Biochemist: The target is a PerC family transcriptional regulator from Pectobacteriaceae, possibly a single domain of it, and the binder is a nanobody. Residues are numbered sequentially along each chain.

Target sequence: MIIDEIKLAETLEKKHLWRRAARQWLVVFDQLVDAESRHRAAMRRQICLRRSTSQSVCYSGLNEHHLHAEGWHQ

Starting nanobody: EVQLVESGGGLVQAGGSLRLSCAASGSTLGRVISRWYRQAPGKQRELVASISGGGSTDYVDSVKGRFTISRDNAENTLYLQMNSLKPEDTAVYYCWDFILGFYSKEYWGQGTQVTVSS

Every structure and every binding outcome we discuss is a computed prediction, not a laboratory measurement. The first mutant carries F98W, in CDR3. What does F98 touch?

Structural biologist: It sits against the target's I3 and I6, two greasy helix residues. The F98W mutant is predicted to bind worse, so the baseline stays as it is. The model gives no trustworthy placement for W98, so its contacts can't be described. Tryptophan is bulkier than phenylalanine, and the extra size may not suit this spot.

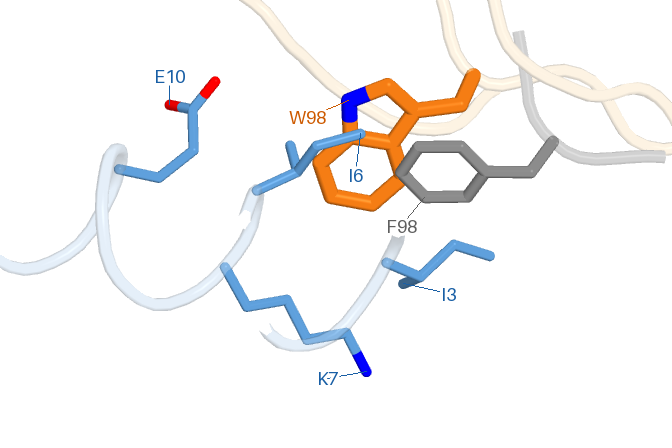
Close-up of F98W, with the old side chain in gray, the new one in orange and the target's I3, I6, K7 and E10 in blue. Throughout, dashed lines are the polar contacts of just the one model drawn; the description keeps to bonds found in a majority of the models.

Biochemist: Next is R31K in CDR1. What is the arginine doing?

Structural biologist: R31 lies against the target's D34 and E36 and forms salt bridges with both. With lysine, predicted affinity is about level, and the baseline is kept. K31 still touches D34 but pairs only with E36, while the binder's E106 picks up a salt bridge with the target's K7. Lysine keeps the positive charge, which is probably what this acidic patch mostly asks for.

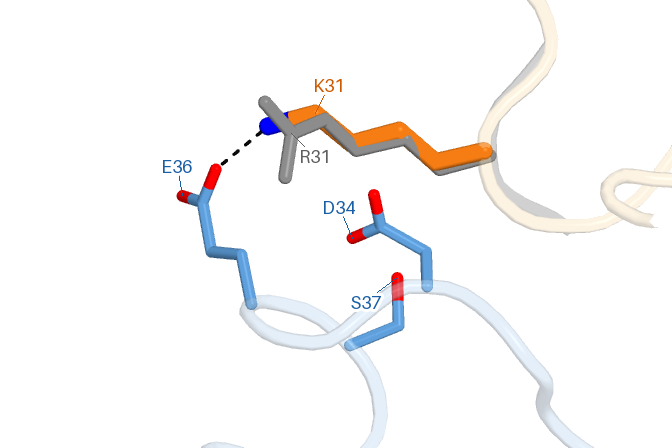
Close-up of R31K beside the target's D34, E36 and S37.

Biochemist: One position along is V32I. V32 touches the target's I2 and L32. What does the substitution do?

Structural biologist: This mutant is a better predicted binder, and it becomes the new baseline. I32 now rests on the target's I2 and I6. Isoleucine is slightly larger than valine and just as nonpolar, so it can probably cover more of this greasy surface.

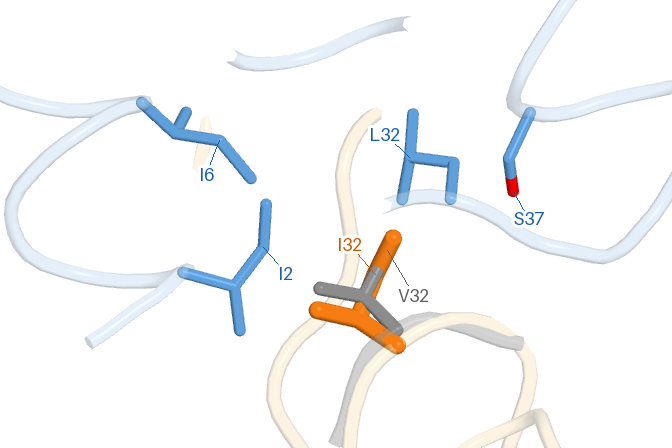
Close-up of V32I beside the target's I2, I6, L32 and S37.

Biochemist: On that I32 baseline, two substitutions come together: G54Q in CDR2 and F98Y in CDR3. G54 only grazes the target's V33, and F98 sits on I3 and I6.

Structural biologist: The double mutant ranks lower, so neither change is kept. Neither new side chain is placed with confidence. Tyrosine would bring a polar hydroxyl towards a nonpolar patch, which may hurt, but the pair can't be separated here.

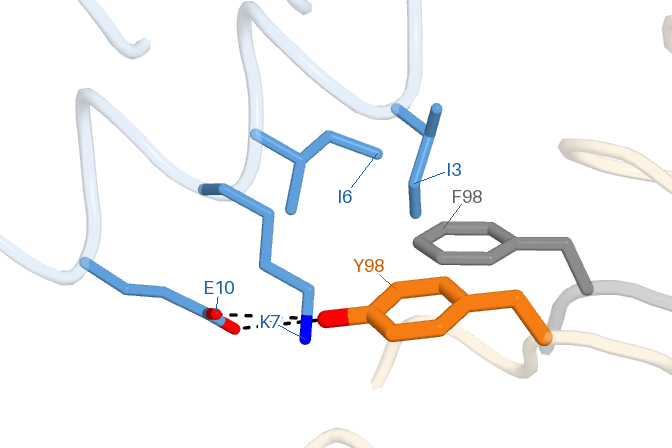
Close-up of F98Y beside the target's I3, I6, K7 and E10.

Biochemist: Now L100V, again in CDR3. What does the leucine contact?

Structural biologist: L100 packs against the target's W25. Shortening it to valine brings a large predicted loss, and the baseline keeps its leucine. There is no reliable pose for V100. Valine is just as nonpolar but smaller, so it may simply reach less of the tryptophan.

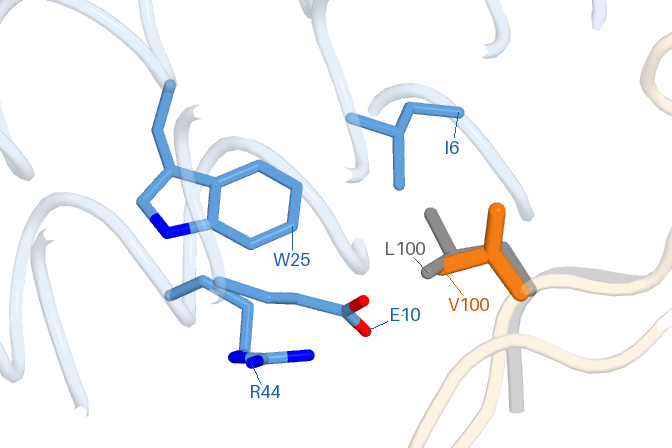
Close-up of L100V, laid onto the earlier design's pose, beside the target's I6, E10, W25 and R44.

Biochemist: Back to position 98 with F98M. Can a flexible, nonpolar chain stand in for the ring against I3 and I6?

Structural biologist: Predicted affinity falls, and F98 remains. M98 still touches I3 but no longer I6. Methionine is greasy but has no aromatic ring, so it probably fills the site less well.

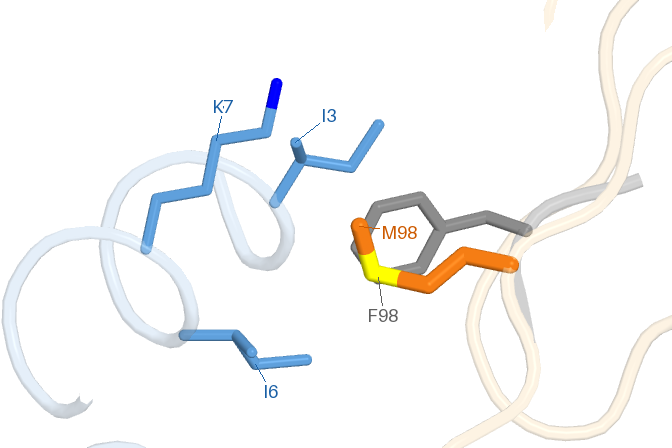
Close-up of F98M beside the target's I3, I6 and K7.

Biochemist: Then G53Y in CDR2, where the glycine just brushes the target's V33.

Structural biologist: Here the ranking is essentially unchanged, and the baseline stands. Y53 does gain contact with V33 and D34, while I32 of the binder trades the target's I2 for its L32. The added contact may be offset by that shift, though the contacts don't settle it.

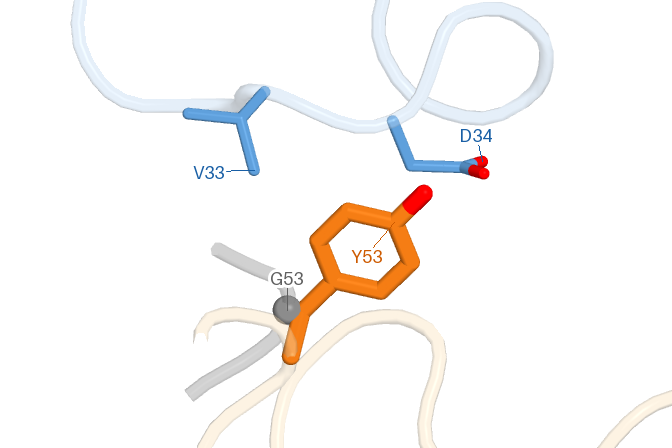
Close-up of G53Y beside the target's V33 and D34.

Biochemist: S104K puts a long, charged side chain in CDR3. What does the serine do?

Structural biologist: S104 hydrogen-bonds to the target's E10 through both its backbone and its side chain. The lysine mutant is predicted to bind far worse, and the serine is retained. K104 has no dependable pose. A positive charge near E10 might look attractive, but lysine is much longer and lacks serine's hydroxyl, which may matter more.

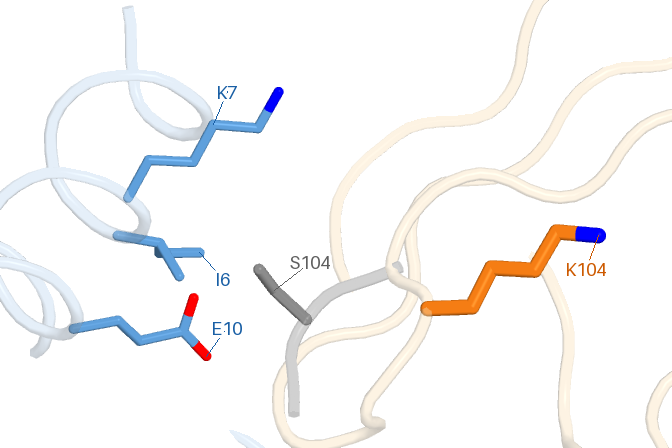
Close-up of S104K, laid onto the earlier design's pose, beside the target's I6, K7 and E10.

Biochemist: Two neighbours change together next, G101F and F102D. G101 skims the target's R40 and R44, and F102 skims R44.

Structural biologist: The double mutant ranks far higher and becomes the baseline. F101 only skims R40, and D102 only skims R40 and R44. Elsewhere, I32 gains the target's L32 and S37, and F98 gains K7. A negative charge near two arginines is a plausible benefit, but nothing here divides the credit between the two substitutions.

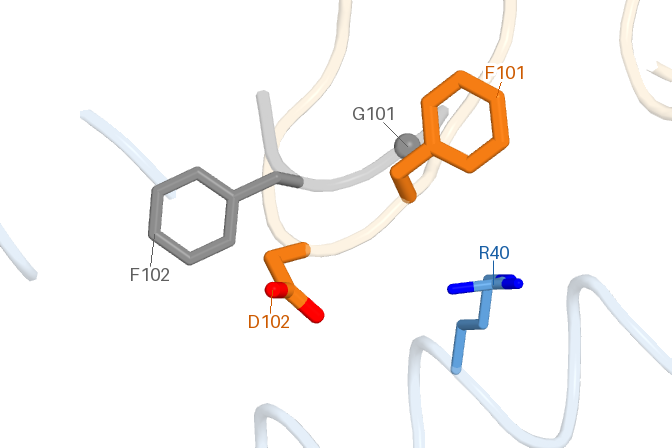
Close-up of G101F and F102D beside the target's R40.

Biochemist: With F101 and D102 in place, the next mutant pairs F101H with S104T. F101 grazes R40, and S104 now hydrogen-bonds to both K7 and E10.

Structural biologist: The pair brings a large predicted loss and is dropped. Neither new residue is confidently placed. Threonine keeps the hydroxyl but adds bulk, and histidine is a smaller, more polar ring than phenylalanine; either could be at fault.

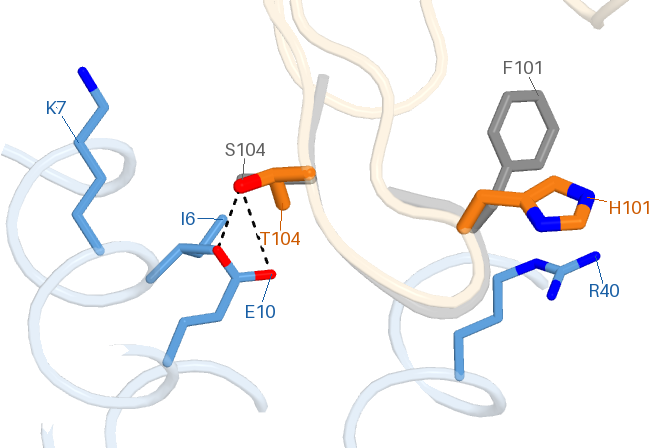
Close-up of F101H and S104T beside the target's I6, K7, E10 and R40.

Biochemist: L100M and D102Q arrive together. In this baseline L100 touches the target's W25 and R40 and makes a backbone hydrogen bond to R40, while D102 grazes R40 and R44.

Structural biologist: This is a much poorer predicted binder, so both originals stay. M100 reaches I6, W25 and S37 but loses R40, and Q102 makes a backbone hydrogen bond to R44. The binder's E106 also pairs with K7, yet I32 loses the target's L32 and S37, and S104 loses K7. Glutamine has no negative charge to offer the arginines, which may contribute, but the two changes remain entangled.

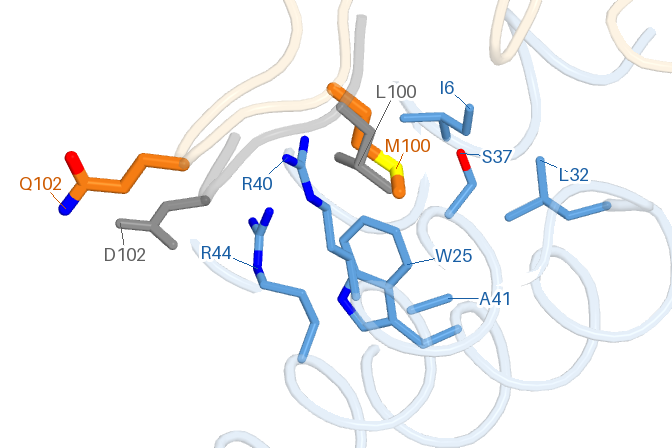
Close-up of L100M and D102Q beside the target's I6, W25, L32, S37, R40, A41 and R44.

Biochemist: R31K returns, this time with S104L. R31 touches D34 and E36, with a salt bridge to D34, and S104 holds K7 and E10.

Structural biologist: Predicted affinity drops sharply, and the baseline is unchanged. Neither side chain has a confident pose. R31K alone was neutral on the starting design, so suspicion leans towards S104L, since leucine can't hydrogen-bond through its side chain. That remains an inference, because the baseline has changed since.

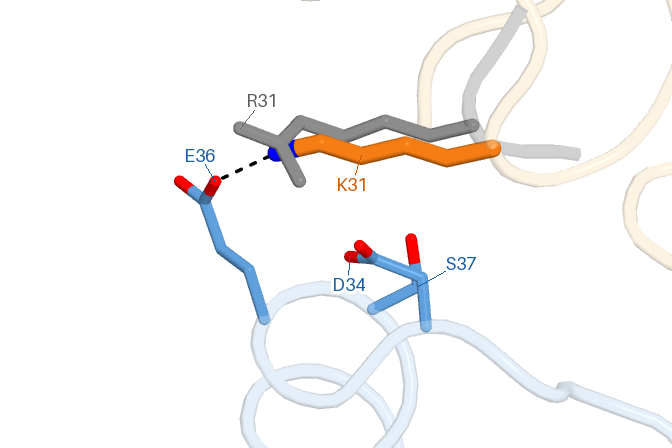
Close-up of R31K beside the target's D34, E36 and S37.

Biochemist: F101W swaps one aromatic side chain for a larger one. F101 only grazes R40.

Structural biologist: The mutant ranks higher, and W101 joins the baseline. It still only grazes R40, so the listed contacts don't explain the gain. A larger aromatic surface near the arginine may help.

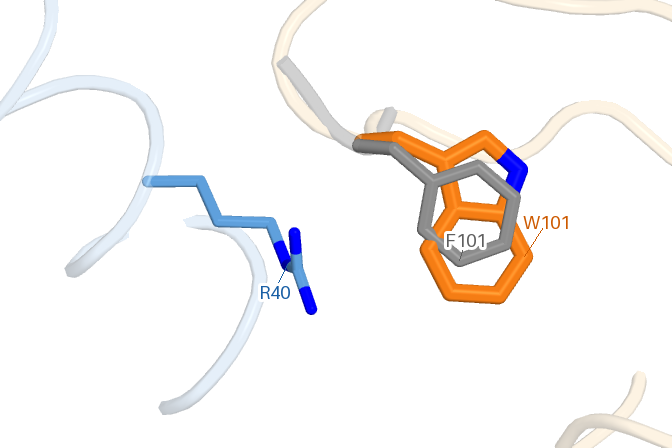
Close-up of F101W beside the target's R40.

Biochemist: D102G then tests the aspartate by itself. It skims R40 and R44. What happens without its side chain?

Structural biologist: The mutant is predicted to bind far worse, and D102 stays. G102 skims E10 and R44, I32 loses S37, and L100 loses both its packing and its backbone hydrogen bond to R40. Removing the negative charge beside the arginines is the likeliest reason.

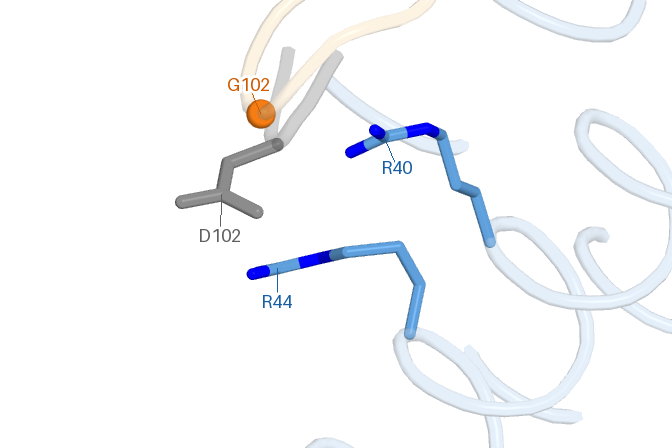
Close-up of D102G beside the target's R40 and R44.

Biochemist: F98V is a smaller nonpolar choice at position 98, where the phenylalanine now touches I3, I6 and K7.

Structural biologist: A large predicted loss follows, and F98 is kept. V98 can't be placed reliably. Valine is much smaller and has no ring, so it probably leaves part of the site uncovered.

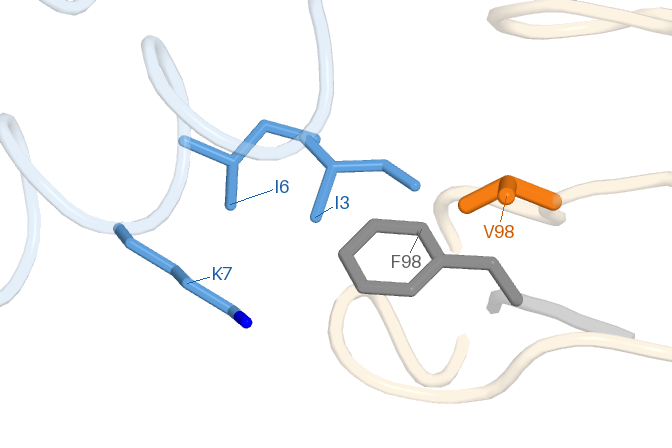
Close-up of F98V beside the target's I3, I6 and K7.

Biochemist: S104A removes little more than the hydroxyl. The serine's side chain and backbone together bond to K7 and E10.

Structural biologist: It ranks far lower, and S104 remains. A104 keeps the backbone hydrogen bond to E10 but loses the side-chain bonding. D102 gains a salt bridge with R40 and a backbone hydrogen bond to R44, and E106 pairs with K7, while I32 loses S37 and L100 loses its backbone bond to R40. The missing hydroxyl is the simplest explanation, and the new contacts evidently don't make up for it.

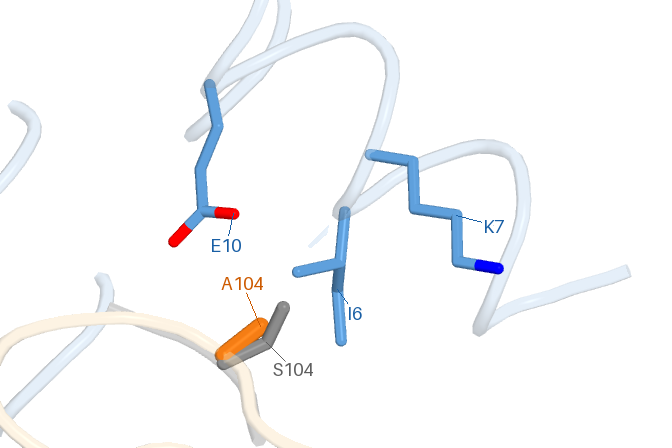
Close-up of S104A beside the target's I6, K7 and E10.

Biochemist: F98W comes round again, now on the W101 and D102 baseline. F98 still touches I3, I6 and K7.

Structural biologist: The mutant is a far poorer predicted binder, and the baseline holds. W98 again lacks a confident pose. As before, tryptophan may be too large here.

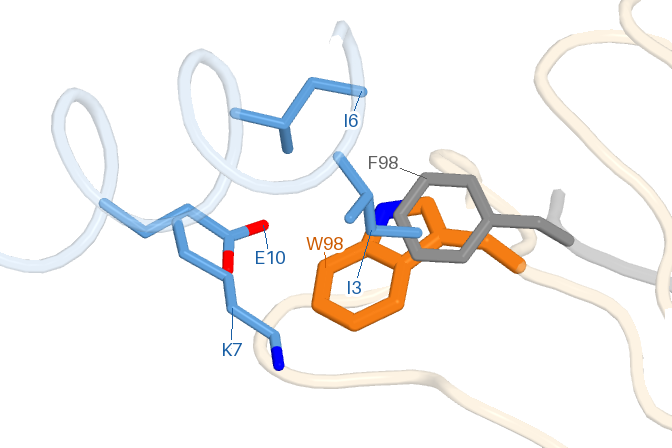
Close-up of F98W on the later baseline, beside the target's I3, I6, K7 and E10.

Biochemist: So which design ends up best?

Structural biologist: The one carrying V32I, G101W and F102D. It is predicted to bind far better than the start, and its modelled interface is confident.

Final nanobody: EVQLVESGGGLVQAGGSLRLSCAASGSTLGRIISRWYRQAPGKQRELVASISGGGSTDYVDSVKGRFTISRDNAENTLYLQMNSLKPEDTAVYYCWDFILWDYSKEYWGQGTQVTVSS

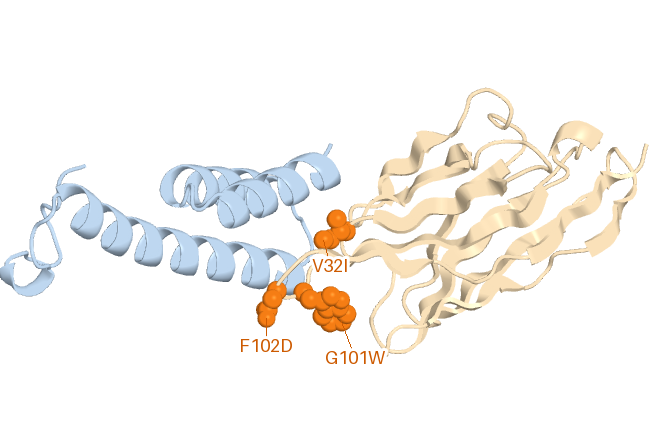
The whole final complex, with the target in pale blue, the binder in pale orange and the side chains that differ from the start as orange spheres.

Biochemist: What does this target want from a binder?

Structural biologist: The predictions favor a greasy core with charged and polar contacts around it. Position 98 wants phenylalanine against I3 and I6: tryptophan, methionine and valine each rank lower alone, and tyrosine does in a pair. Position 32 favors isoleucine over valine. Position 100 favors leucine against W25; valine fails alone, while methionine was tried only alongside D102Q.

Position 104 wants serine, bonded to K7 and E10. Alanine and lysine each cost a lot alone, and threonine and leucine appear only in losing pairs. Near R40 and R44, aspartate at 102 is favored, since glycine there is costly, and at 101 tryptophan outranks phenylalanine. Position 31 needs a positive charge facing D34 and E36, with lysine about equal to arginine on the starting design.

What to avoid is resizing F98, shortening L100, losing the hydroxyl at 104 or the negative charge at 102. Extra contact from CDR2 isn't a sure gain either: G53Y adds some and leaves the predicted ranking where it was.